# Recognition of a bacterial ferredoxin-type protein by a nanobody

Target, a bacterial 4Fe-4S ferredoxin-type domain-containing protein: MSKNGILIDYQYCTGCRSCEVACRNEKKIPKDKWGIKMTEVGPFNVEGDKWEWNFVPVPTQLCDLCEDRLAKGEKAACALHCLGQCMEIGPIEELAKKAAEKGTRVAVFLP

Starting nanobody: ELQLVESGGGLVQAGGSLTVSCAASGRTSSILGMAWSRQAPGKERELVAGIFRSGNTKYADTVKGRFTISRDNAKNTLYLQMNSLKPEDTAMYYCAARAPSPYDPRRKEDYWGQGTQVTVSG

The site spans target strands bearing Glu40 and the aromatic Trp51, Trp53 and Phe55, together with Gly42, Pro43 and a patch around Tyr12, Thr14 and Gly84. The nanobody's CDR1 loop and framework lie against the aromatic residues, CDR2 faces target Glu40, and CDR3 reaches from target Trp53 to the patch. Numbering is sequential along each chain and follows no antibody scheme.

All structures and binding effects here are computed estimates, which only experiments could confirm. Each variant is made from, and compared with, the best design so far.

(1) Changing phenylalanine 52 to tryptophan and lysine 58 to arginine, both in CDR2, raises computed binding. The larger ring keeps the packing on target Glu40, Gly42, Pro43, Trp53 and Phe55, reaches Val41, and makes a hydrogen bond to the Gly42 backbone that a phenyl ring cannot offer. Binder Arg58 bonds to the target Glu40 backbone, whereas lysine only grazes the surface. Either change could account for the gain, and both are kept.

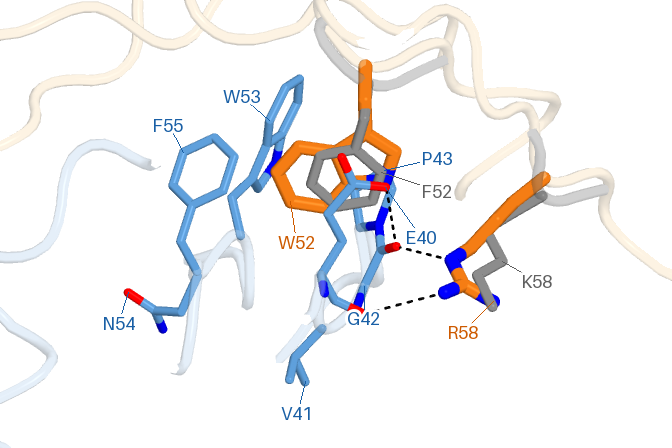
Phenylalanine 52 to tryptophan and lysine 58 to arginine, with old side chains gray, new ones orange, and target residues including Glu40, Gly42 and Trp53 blue. The close-ups each come from a single predicted structure, whose polar contacts are dashed; the text counts only contacts that most of the models share.

(2) The variant with tryptophan 52 to methionine and arginine 106 to histidine ranks far worse. No reliable bound arrangement emerges, so the explanation is an inference. Methionine lacks the broad ring and its hydrogen-bond donor, while histidine in CDR3 may be too short to reach target Tyr12 and Gly84.

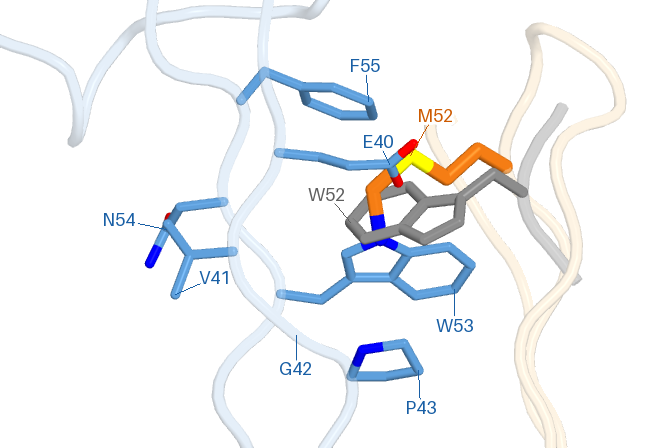
Tryptophan 52 to methionine, beside target Gly42, Trp53 and Phe55.

(3) When CDR3 takes the change proline 100 to tyrosine, computed binding goes down sharply. Proline only brushes target Thr14, and the variant cannot be placed with confidence, so the contacts do not explain the loss.

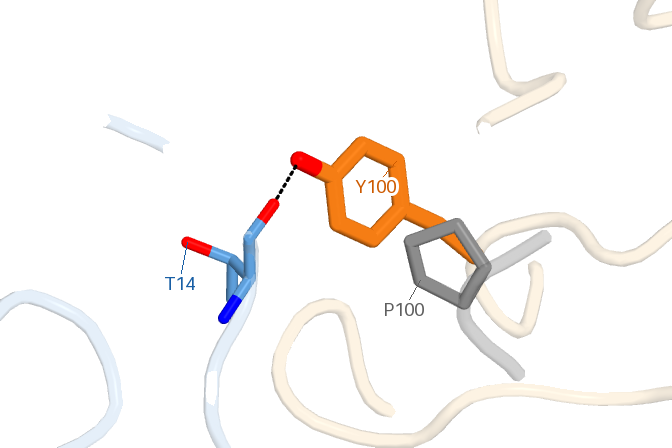
Proline 100 to tyrosine, near target Thr14.

(4) Together, serine 54 to asparagine and arginine 58 to histidine are predicted to destabilize the complex greatly. Both original CDR2 residues hydrogen-bond to target Glu40. The new geometry is uncertain, but altered reach and the loss of positive charge beside an acidic residue are plausible causes.

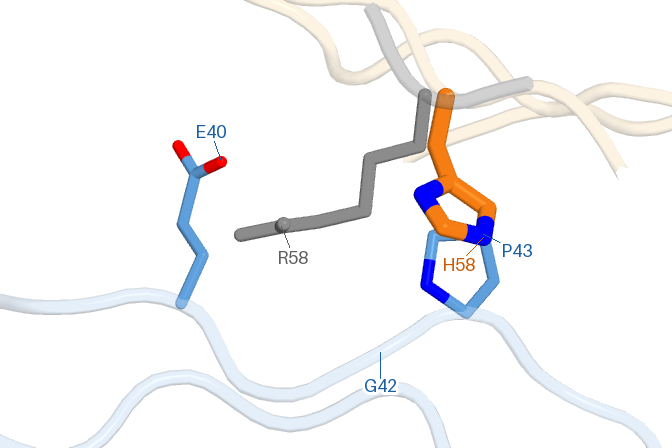
Arginine 58 to histidine, with target Glu40, Gly42 and Pro43.

(5) Leucine 32 to tyrosine in CDR1, with proline 105 to arginine in CDR3, ranks better. Like leucine, tyrosine rests against target Thr14 and Phe55, and its ring may suit the aromatic neighbor better. Arginine makes no lasting contact where proline skims target Thr14. Binder Trp52 also trades contact with target Val41 for Asn54. Both changes carry forward, their separate contributions unknown.

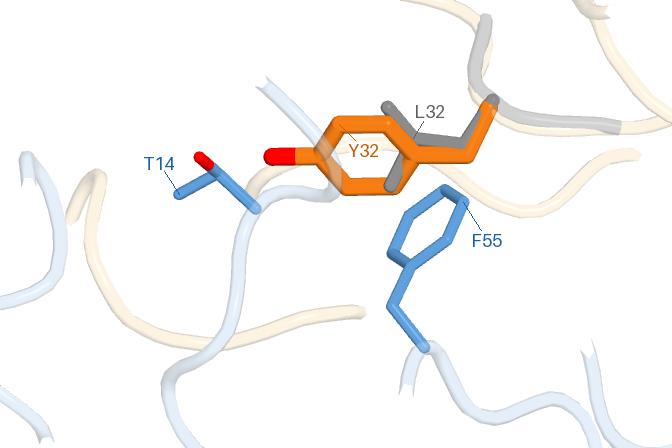
Leucine 32 to tyrosine, against target Thr14 and Phe55.

(6) With arginine 98 to tyrosine and arginine 106 to serine, computed binding drops steeply. These CDR3 arginines hydrogen-bond to the target backbone at Trp53 and Gly84, respectively. The variant has no dependable pose, perhaps because the replacements cannot match arginine's long, flexible reach.

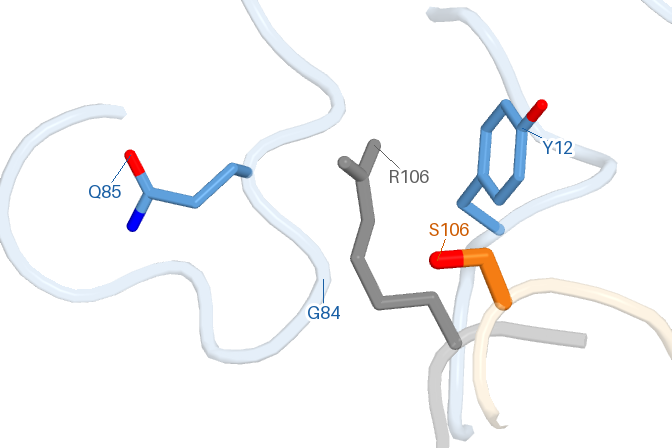
Arginine 106 to serine, near target Tyr12, Gly84 and Gln85.

(7) Combining tyrosine 32 to asparagine with arginine 106 to tyrosine gives a variant that ranks much worse. Its placement is unresolved. Asparagine offers less surface to target Phe55, and a rigid, neutral ring may fail to reproduce arginine's bond to target Gly84.

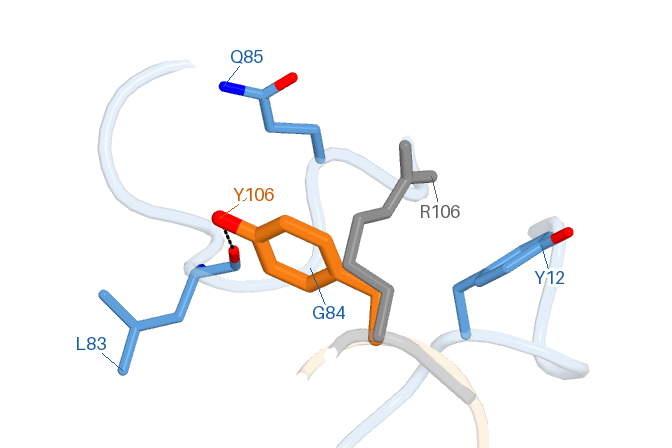
Arginine 106 to tyrosine, among target Tyr12, Leu83, Gly84 and Gln85.

(8) On its own, arginine 53 to tyrosine in CDR2 is predicted to destabilize the complex strongly. Arginine makes only glancing contact with target Thr14 and Gly15, and tyrosine holds none steadily. Binder Trp52 and Lys108 even gain hydrogen bonds to target Glu40 and Asn54, respectively. The contacts therefore leave the loss unexplained, although arginine's charge or its influence on loop shape may matter.

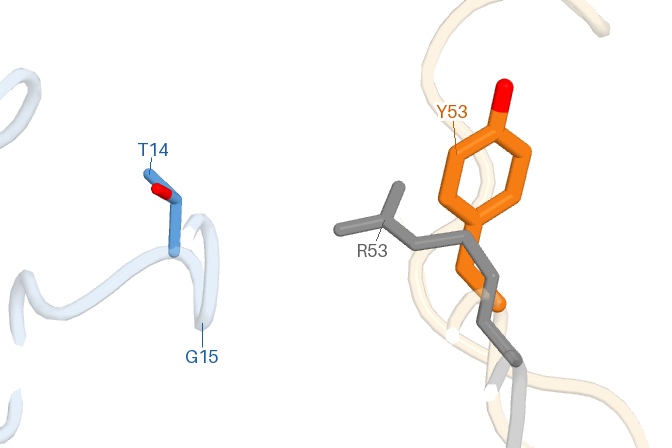
Arginine 53 to tyrosine, near target Thr14 and Gly15.

(9) Tyrosine 32 to serine and arginine 98 to tryptophan send computed binding far down. The bound structure is uncertain. Serine is probably too small to cover target Thr14 and Phe55, and tryptophan may be too bulky where arginine lies along target Trp53.

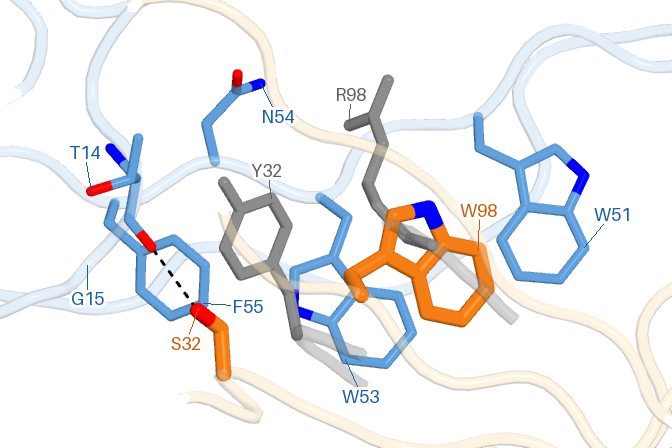
Tyrosine 32 to serine and arginine 98 to tryptophan, with target Thr14, Trp53 and Phe55.

(10) Reverting tyrosine 32 to leucine and tryptophan 52 to phenylalanine ranks worse. Most packing survives, but binder position 52 loses its bond to target Gly42 and its contact with target Asn54. Because binder Arg58 and Arg105 remain, the comparison suggests that at least one of the two larger aromatic residues contributes in its own right.

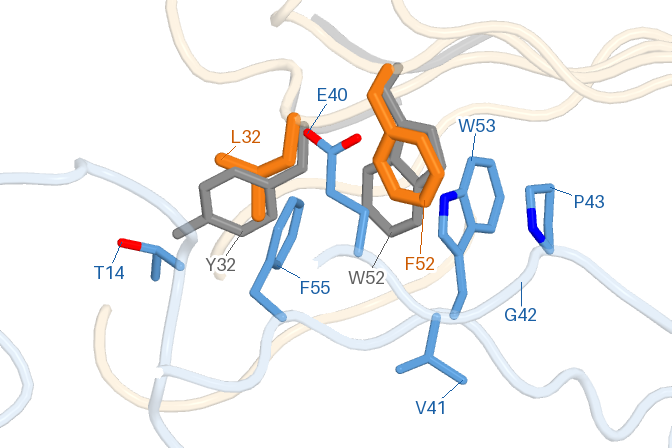
Tyrosine 32 to leucine and tryptophan 52 to phenylalanine, beside target Thr14, Gly42, Trp53 and Phe55.

(11) A variant carrying glycine 33 to serine and arginine 98 to isoleucine ranks far worse. It yields no trustworthy arrangement. The CDR1 glycine lies just within reach of target Trp53, where an added side chain might crowd the ring, and isoleucine's side chain cannot replace arginine's hydrogen bond to that residue's backbone.

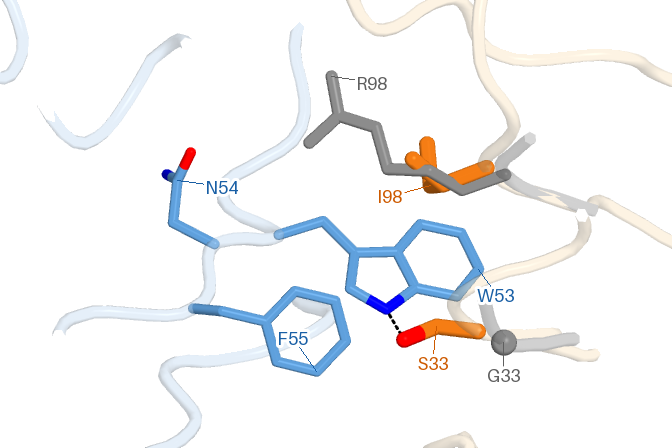
Glycine 33 to serine and arginine 98 to isoleucine, with target Trp53, Asn54 and Phe55.

(12) After tyrosine 32 to leucine and arginine 53 to leucine, computed binding falls a long way. Binder Leu32 now only skims target Thr14 and Phe55, and binder Leu53 finds no stable partner. In CDR3, Arg106 loses its bond to target Gly84, although Lys108 gains one to target Asn54. The result fits a role for binder Arg53, as in variant 8, without isolating it.

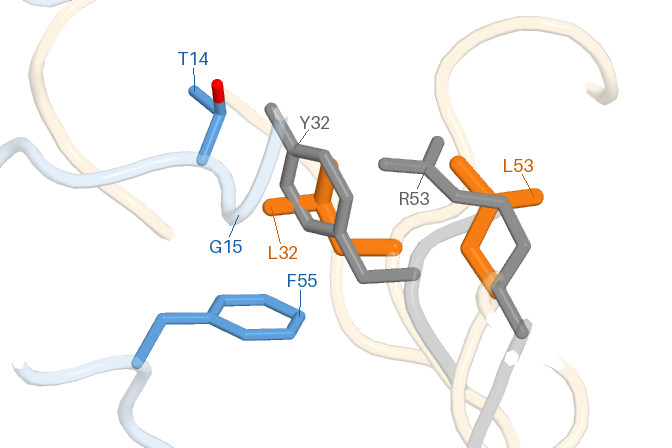
Tyrosine 32 to leucine and arginine 53 to leucine, near target Thr14, Gly15 and Phe55.

(13) Alanine 35 to glycine in CDR1 and asparagine 56 to arginine in CDR2 are predicted to destabilize the complex severely. The first removes a methyl group nestled against target Trp51 and Trp53, and the second replaces a hydrogen-bond partner of target Glu40. Arginine may be too long despite its complementary charge, but no reliable structure shows this.

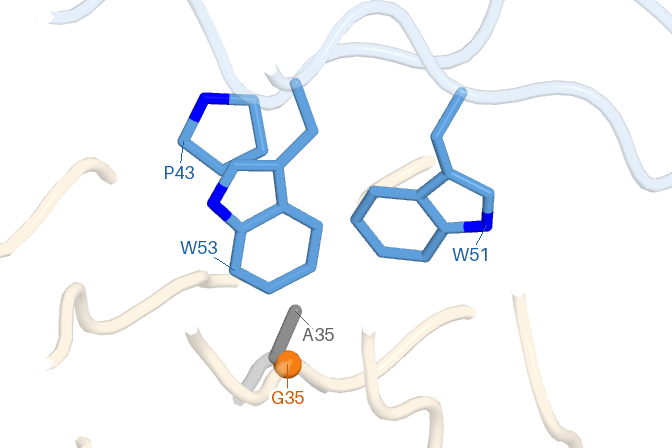
Alanine 35 to glycine, beside target Pro43, Trp51 and Trp53.

(14) The single change glycine 50 to phenylalanine in CDR2 ranks much worse. Glycine already lightly touches target Pro43, so a large ring probably has no room. The variant's binding geometry is unresolved, leaving crowding as an inference.

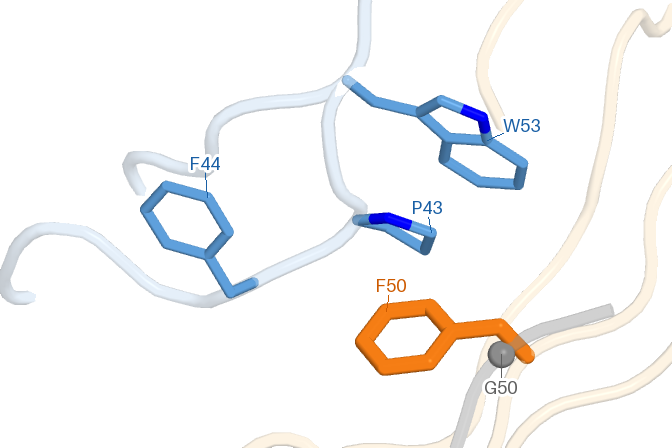
Glycine 50 to phenylalanine, with target Pro43, Phe44 and Trp53.

(15) When proline 100 to tyrosine is made in the best design so far, computed binding goes up sharply. Proline has no persistent contact here, whereas tyrosine lies against target Thr14 and Phe55 and hydrogen-bonds to the Thr14 backbone. Binder Arg58 gains contact with target Phe44, while binder Tyr32 leaves target Thr14 and binder Arg98 loses its bond to target Trp53. The change is kept. It ranks far worse in variant 3, which lacks Tyr32 and Arg105, so one or both of these binder residues may help accommodate the ring.

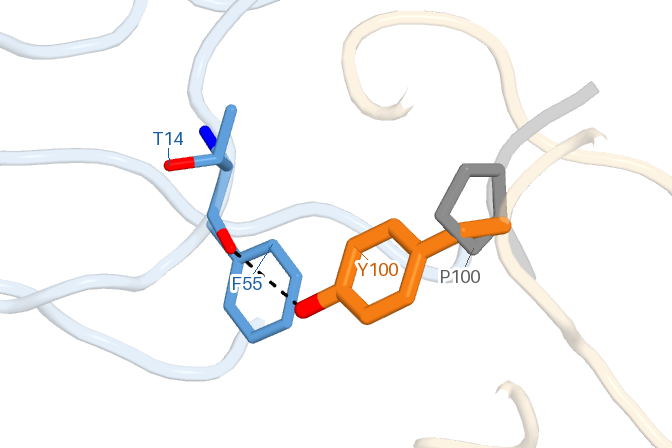
Proline 100 to tyrosine, near target Thr14 and Phe55.

(16) Changing arginine 106 to threonine and lysine 108 to histidine lowers computed binding greatly. In CDR3, the arginine engages target Tyr12 and Gly84, and the lysine bonds to the target backbone at Gln11 and Cys13. The variant cannot be positioned reliably, but its shorter, largely neutral side chains probably fall short of these partners.

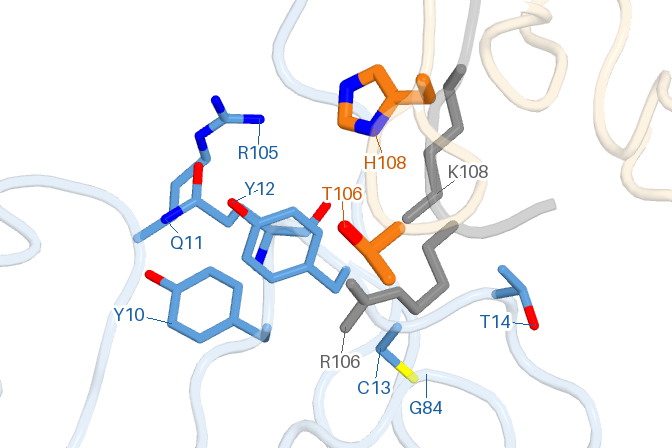
Arginine 106 to threonine and lysine 108 to histidine, with target Gln11, Tyr12, Cys13 and Gly84.

Variant 15 is the best design overall. It differs from the starting nanobody by Tyr32, Trp52, Arg58, Tyr100 and Arg105, ranks far better than it, and has a confidently predicted interface.

Final sequence: ELQLVESGGGLVQAGGSLTVSCAASGRTSSIYGMAWSRQAPGKERELVAGIWRSGNTRYADTVKGRFTISRDNAKNTLYLQMNSLKPEDTAMYYCAARAYSPYDRRRKEDYWGQGTQVTVSG

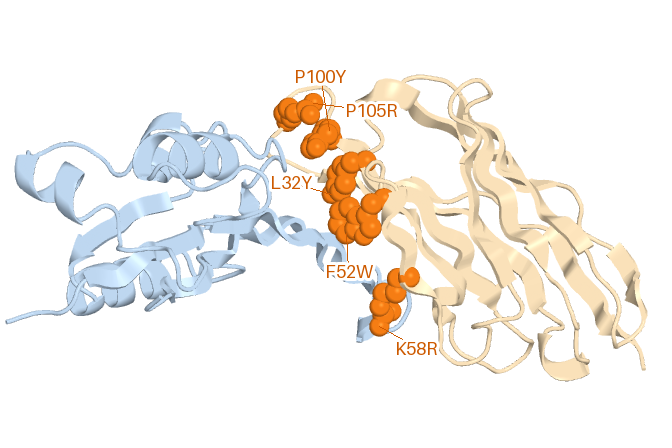
The whole final complex, with the target pale blue, the binder pale orange, and side chains that differ from the start as orange spheres.

Against this target, the predictions favor aromatic side chains that combine packing with hydrogen bonds to exposed backbone. Binder Trp52 covers target Trp53 and Phe55 while bonding to target Gly42. Binder Tyr100 bonds to target Thr14 and shares target Phe55 with binder Tyr32, although its benefit appears only in the design carrying Tyr32 and Arg105. Binder Ala35, Ser37, Leu47 and Trp112 pack around target Trp51.

The predictions also favor short polar groups at binder positions 54 and 56, facing target Glu40. Long basic side chains suit binder position 98, along target Trp53, and binder positions 58, 106 and 108, which reach the target backbone. Much of this evidence comes from paired changes, so individual roles remain tentative. The clearest changes to avoid are a bulky ring in place of binder Gly50 and tyrosine in place of binder Arg53, each of which sharply lowers computed binding even though the original residue hardly contacts the target.